The target is a putative pterin-4-alpha-carbinolamine dehydratase.

Target sequence: MAKLSQEQIELNLSKIFGWNLEGGAYIERNITFANFREALAFVNRVGEFAEDANHHPDIDIRYNKVKLRLTTHDENGLTGKDFALAQKINQLLVSRPKAI

Starting minibinder sequence: SAREIRRELRRLGREHIRRFRREVGDDPGIREARRLLEEIVRSDDREIQEIILFWLTAFADGLIPITRRNFRQLLQAMRILVREIRQ

Here is the predicted structure of the unmutated complex.
């Protein structure tokens, strides 16, 4: 996919609650879960989405806190792949009984 | 259905305008948010209505806390999406 323009990034961000643009090149999501088991289960589900999309976030897990970062390294910026995966991750969060 | 989406938007919109106002006070953004939400509700753009319903549901479910920062993020999202409706 081609690298998105500033206007395209703003439009895509408007569609995904809780994600923040970082450094002009990444989108980042921080989530706190009730416990480590829930954080790990969430990360495993994100991993399934990433494998299906062949597009993978940076994942940082610290006990019950998960940080996700998305970028398209080959484009040195954000593409539709980043936002598509972020949208699926948000859908996962809404369908779960609890996050924090 | 389109009617159910609009009904839920109005319901959650009113609830969350009250919640945001408690958090941010008499911020000019509150009047703007009310105006933008009404424009989205009156539009024929179901996709944009569903996006904003998704945001409000996330606030309702505690997936994003009611804070000044998150209110401003929603406000910015509505500004961008209304611009799309007007085009």
């Amino acid at each position: 996919m081609a690298k998105l323009s500033q206007e395209q990034i703003e439009l895509n961000l408007s569609k995904i609650f809780g994600w923040n643009l970082e450094g002009g090149a990444y989108i980042e999501r921080n989530i706190t879960f009730a416990n480590f088991r829930e954080a790990l289960a969430f990360v495993n589900r994100v991993g399934e989405f990433a494998e299906d999309a062949n597009h993978h976030p940076d994942i940082d897990i610290r006990y019950n806190k998960v940080k996700l970062r998305l970028t398209t390294h080959d484009e040195n910026g954000l593409t539709g792949k980043d936002f598509a995966l972020a949208q699926k991750i948000n859908q996962l969060l809404v369908s779960r009984p609890k996050a924090i | 259905s389109a009617r159910e989406i609009r009904r839920e938007l109005r319901r959650l919109g009113r609830e969350h305008i009250r919640r945001f106002r408690r958090e941010v006070g008499d911020d000019p953004g509150i009047r703007e948010a009310r105006r933008l939400l009404e424009e989205i509700v009156r539009s024929d753009d179901r996709e944009i209505q569903e996006i904003i319903l998704f945001w409000l549901t996330a606030f309702a479910d505690g997936l994003i806390p009611i804070t000044r920062r998150n209110f401003r993020q929603l406000l910015q999202a509505m500004r961008i999406l209304v611009r799309e409706i007007r085009q």

All structures and binding effects described here are computed predictions, not experimental findings.

## Candidate 1: I64V

At first pass, I64V is predicted to be binding-neutral. This binder loop residue rests against target F17, and valine keeps the contact with one carbon fewer. A salt bridge also appears between binder R69 and target E22, without evident net benefit. The parent sequence, meaning the best design so far, remains the starting one.

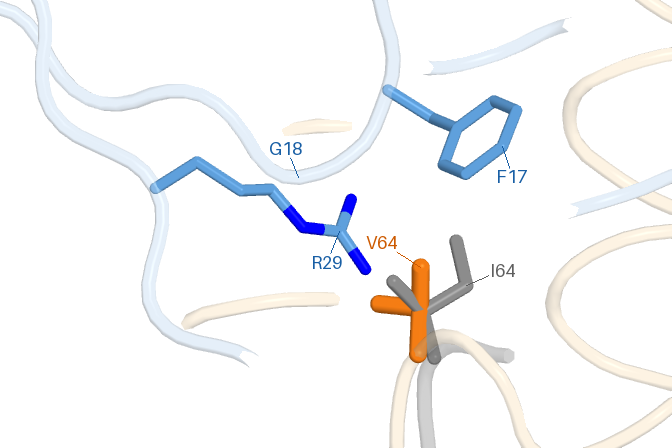
I64V is shown near target F17, G18 and R29, with the old side chain gray, the new one orange and target residues blue. These views use one predicted model apiece and draw its polar contacts as dashes; the text follows the consensus of the predictions, so the two can differ.

## Candidate 2: I51V

In models of the complex, the I51V variant binds about as favorably as the parent sequence. Either side chain reaches from binder helix 3 to target K15, so the extra carbon of isoleucine appears dispensable. I51 is retained.

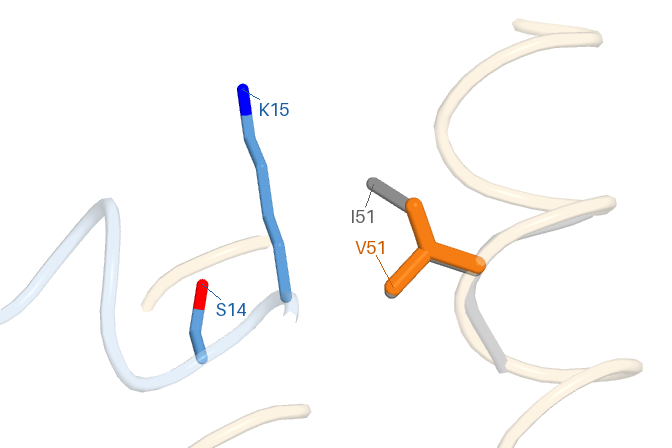
I51V is shown beside target S14 and K15.

## Candidate 3: E84I

E84I in the binder leaves predicted binding essentially as it is. The helix 4 glutamate lies against target L11. Isoleucine might seem a better partner for leucine, but it only grazes that residue, and binder I80 loses contact with target S14. The substitution is not kept.

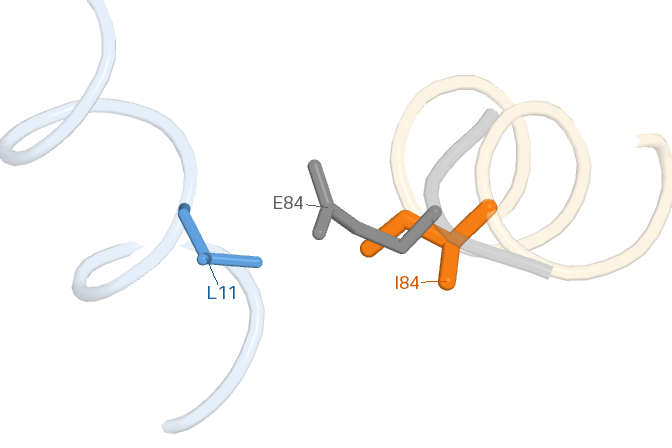
E84I appears next to target L11.

## Candidate 4: A77N

A first assessment predicts that A77N hurts binding. Alanine in binder helix 4 sits against target S14, as does its replacement. Asparagine adds bulk and a polar amide without gaining a hydrogen bond to the target, probably a poor trade at close quarters. Alanine stays.

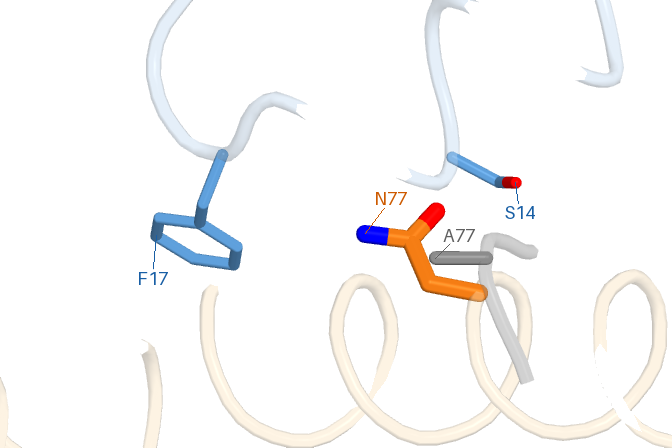
A77N is drawn with target S14 and F17.

## Candidate 5: F54A

In the modelled complex, the F54A variant binds far more favorably than the parent sequence. Phenylalanine in binder helix 3 contacts target F17, N90, Q91 and V94, whereas alanine merely brushes F17. Elsewhere, binder Q73 gains a hydrogen bond to target N20.

Removing an aromatic contact usually carries a cost, so one inference is that the ring crowds this surface and keeps the rest of the binder from settling. F54A enters the parent sequence.

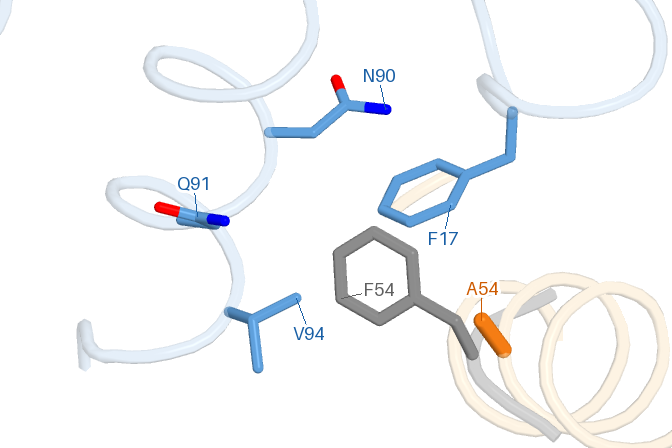
F54A is shown among target F17, N90, Q91 and V94.

## Candidate 6: A77T

A77T in the binder greatly weakens predicted binding and is set aside. Threonine still meets target S14, but binder W55 and D61 lose their respective contacts with target I16 and K98, and the hydrogen bond from binder Q73 to target N20 disappears. A branched side chain here may wedge the surfaces apart, and threonine also suits a helix less well than alanine.

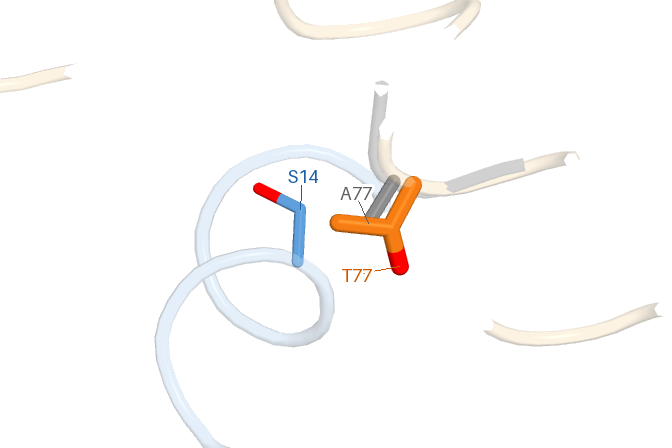
A77T appears beside target S14.

## Candidate 7: I64V with A54

On a quick reading of the prediction, I64V is neutral in this background too. Valine preserves the loop's contact with target F17, while binder D61 parts from target K98 at no apparent cost. The parent sequence keeps I64.

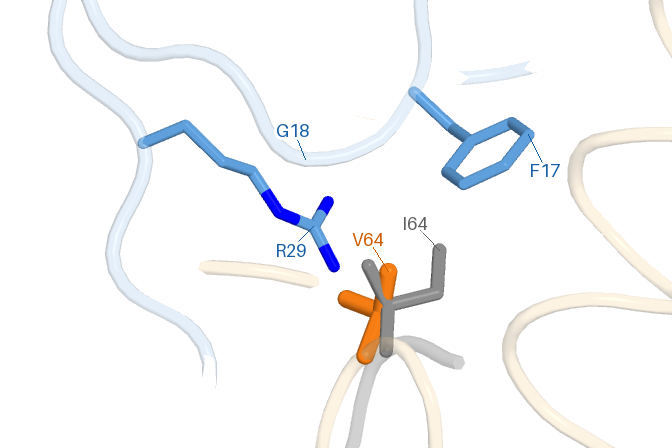
I64V is drawn with target F17, G18 and R29.

## Candidate 8: I80V

Modelled with the target, the I80V variant binds more favorably than the parent sequence. Valine in binder helix 4 covers the same target residues as isoleucine: E10, L11 and S14. Binder R83 gains a salt bridge to target E10, while binder D61 leaves target K98. The shorter side chain may let the helix settle so that the opposite charges can pair. I80V is carried forward with F54A.

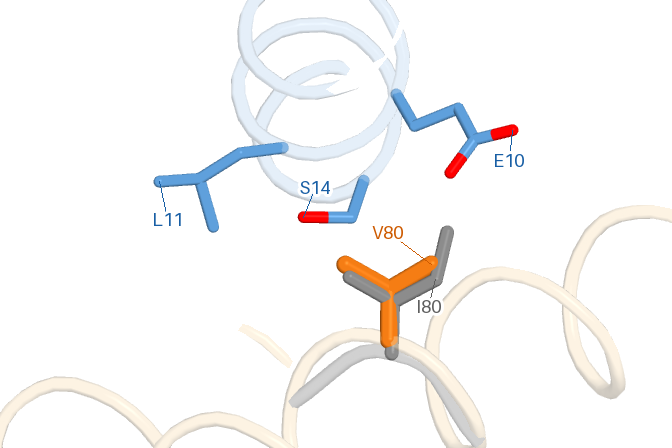
I80V is shown against target E10, L11 and S14.

## Candidate 9: I64V with A54 and V80

I64V in this binder again leaves computed binding about the same. The contact with target F17 persists, binder W55 gains packing against target S14, and binder D61 returns to target K98. These additions bring no clear advantage, and the substitution is not adopted.

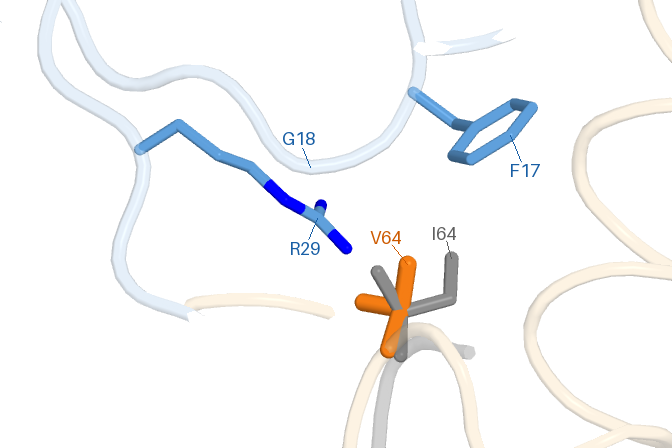
I64V appears near target F17, G18 and R29.

## Candidate 10: W55V

At first pass, W55V is predicted to hurt binding severely. Tryptophan in binder helix 3 donates a hydrogen bond to the backbone of target S14 and lies against target F17. Valine keeps only the F17 contact.

The binder shifts, pulling its A58 and L63 off F17 and breaking the backbone hydrogen bond from L63 to target R29. New contacts from binder F59 and Q73 to F17, and a salt bridge from binder E47 to target K15, evidently cannot compensate. W55, which seems to hold the binder in position, stays.

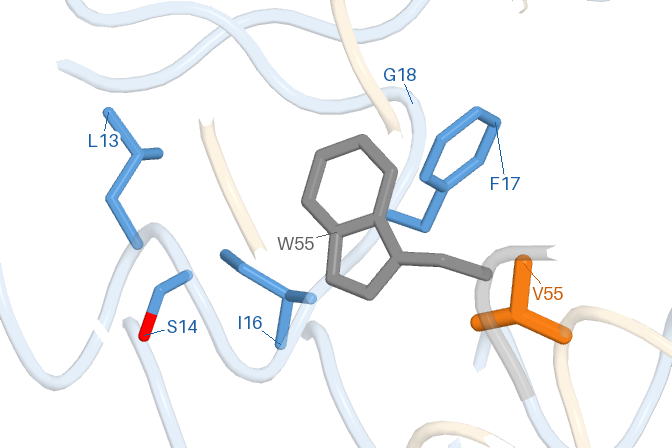
W55V is shown with target L13, S14, I16, F17 and G18.

## Candidate 11: L81F

In the computed complex, the L81F variant binds less favorably than the parent sequence. Leucine in binder helix 4 touches target S14. Phenylalanine also reaches target L11 and K15, but binder E84 loses its contact with L11. The ring may disturb neighboring packing more than its wider reach repays, and leucine is retained.

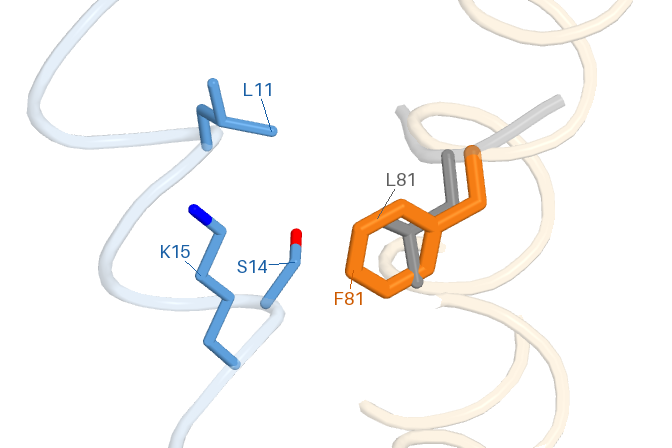
L81F is drawn beside target L11, S14 and K15.

## Candidate 12: V80Y

V80Y in the binder sharply weakens predicted binding. Tyrosine keeps valine's contact with target E10 but gives up L11 and S14. The salt bridges from binder R83 to target E10 and from binder R69 to target E22 also vanish. Together with the gain from I80V, this suggests a site suited to a compact side chain. Valine stays.

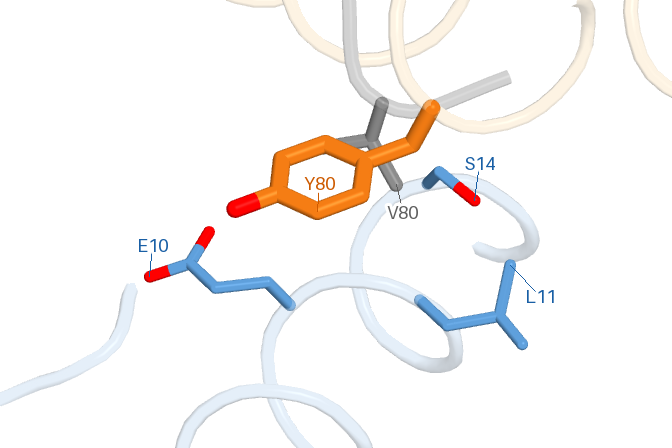
V80Y appears with target E10, L11 and S14.

## Candidate 13: R69N

A first assessment predicts that R69N is binding-neutral. Arginine in binder helix 4 forms a salt bridge with target E22, while the shorter, uncharged asparagine hydrogen-bonds to target N20. One polar contact may offset the other, or neither may contribute much. The parent sequence is unchanged.

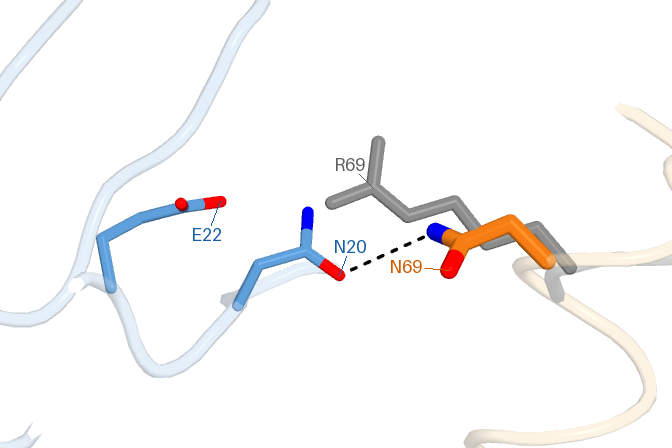
R69N is shown near target N20 and E22.

## Candidate 14: R69Q

In models of the complex, the R69Q variant binds about as well as the parent sequence. Glutamine forfeits the salt bridge to target E22 and only skims target N20, while binder D61 regains target K98. Both replacements thus suggest that the bridge is dispensable, perhaps because water competes for the charges. R69 remains.

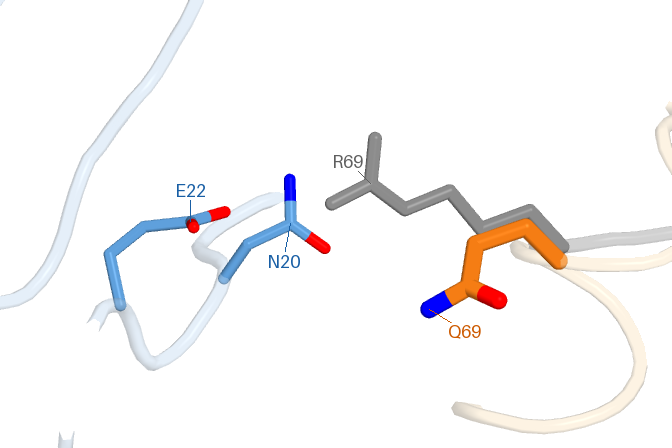
R69Q is drawn with target N20 and E22.

## Candidate 15: W55R

W55R in the binder greatly weakens computed binding and is not kept. Arginine still touches target F17 and hydrogen-bonds to the target backbone at L13 and I16 as well as S14, so the contacts alone do not explain the result. Stripping water from a charged, flexible side chain may cost more than those bonds return.

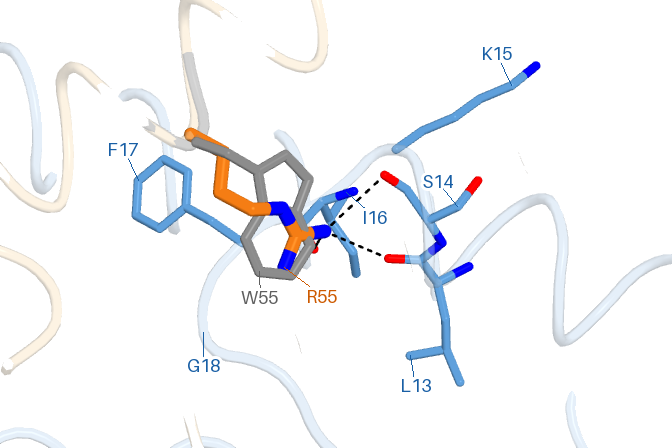
W55R appears alongside target L13 through G18.

## Candidate 16: A58I

On a quick reading of the prediction, A58I hurts binding badly. Alanine in binder helix 3 fits against target F17, but with isoleucine the binder cannot be placed reliably on the target. Crowding of the aromatic ring is plausible, though there is no dependable structure to confirm it. Alanine is retained.

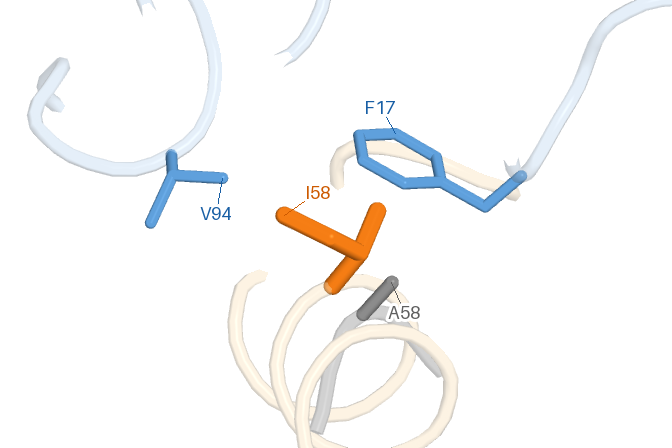
A58I is shown with target F17 and V94.

## Candidate 17: W55L

Modelled with the target, the W55L variant binds far less favorably than the parent sequence, and its position is too uncertain to assign contacts. Leucine is hydrophobic, but its side chain can neither donate the hydrogen bond to target S14 nor offer target F17 a broad ring. Tryptophan stays, and the results with valine, arginine and leucine suggest that it is valued for doing both.

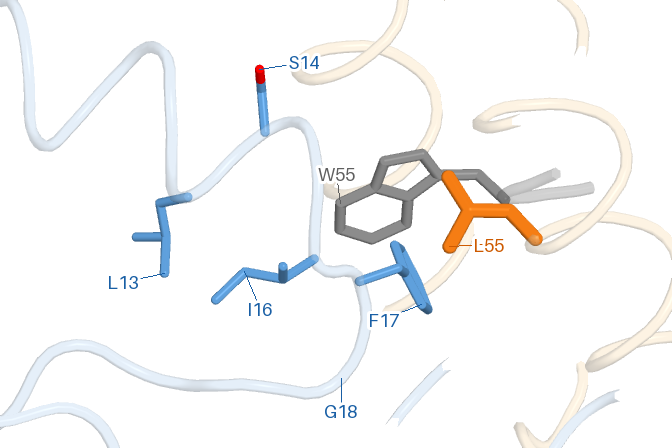
W55L is drawn near target L13, S14, I16, F17 and G18.

## Candidate 18: A77Q

A77Q in the binder severely weakens predicted binding and is dropped. Alanine's close contact with target S14 gives way to a complex with no trustworthy arrangement. Asparagine, threonine and glutamine are all larger and more polar than alanine, so size, polarity or both may be responsible.

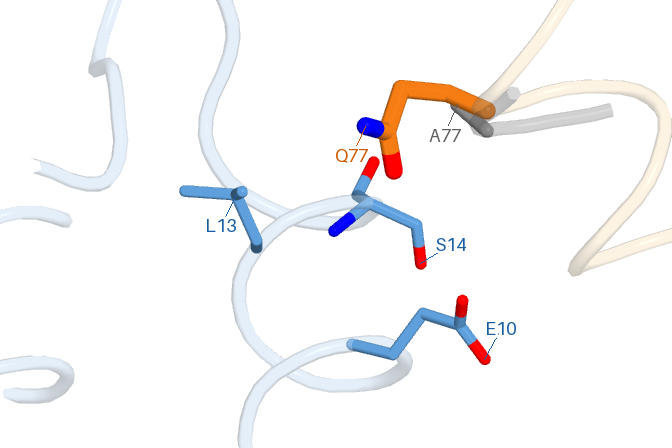
A77Q appears with target E10, L13 and S14.

## Candidate 19: Q73N

At first pass, Q73N is predicted to help binding. Glutamine in binder helix 4 hydrogen-bonds to target N20 and the backbone of target W19, while asparagine keeps only the N20 bond. The contacts do not account for the gain, although a shorter amide may sacrifice less freedom when it binds. Q73N joins the parent sequence.

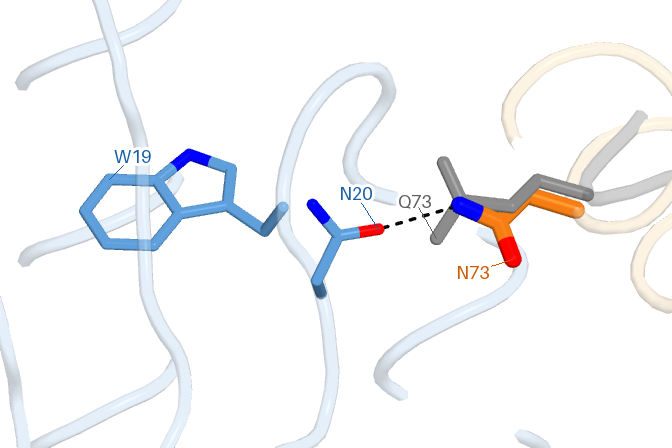
Q73N is shown beside target W19 and N20.

## The resulting design

The best design of the series is F54A+Q73N+I80V, predicted to bind far more favorably than the starting sequence, with a confidently modelled interface.

Final sequence: SAREIRRELRRLGREHIRRFRREVGDDPGIREARRLLEEIVRSDDREIQEIILAWLTAFADGLIPITRRNFRNLLQAMRVLVREIRQ

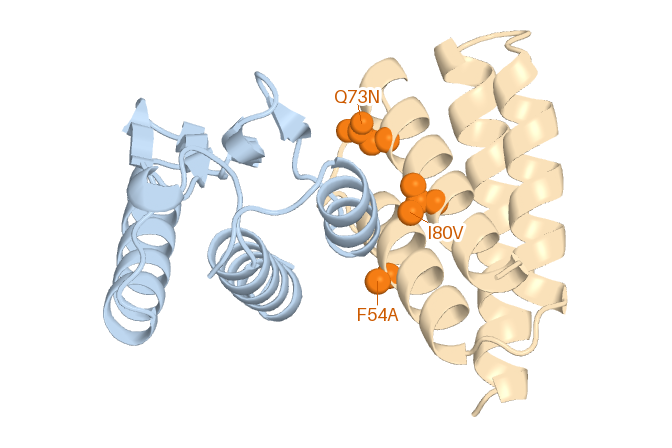
The whole final complex has the target in pale blue, the binder in pale orange and the side chains that differ from the start as orange spheres.

## What the target asks of a binder

The predictions favor close nonpolar packing around target F17, supplied by binder W55, A58, L63 and I64, with the L63 backbone hydrogen-bonded to target R29. Tryptophan is preferred at binder position 55, where it also packs against target S14 and I16 and bonds to the S14 backbone.

Around this anchor, the predictions favor small binder side chains: alanine at 54, 58 and 77, valine at 80 against target E10, L11 and S14, and leucine over phenylalanine at 81. Asparagine at 73 provides a short polar link to target N20. Binder R69 and R83 pair with target E22 and E10, although R69 appears replaceable, and binder positions 51, 64 and 84 also tolerate the substitutions tried.

The features to avoid in the binder are aromatic rings at 54, 80 and 81, added bulk at 58, larger polar residues at 77, and loss of the tryptophan at 55. On this surface, predicted binding seems to depend more on a snug fit than on how many residues a side chain reaches.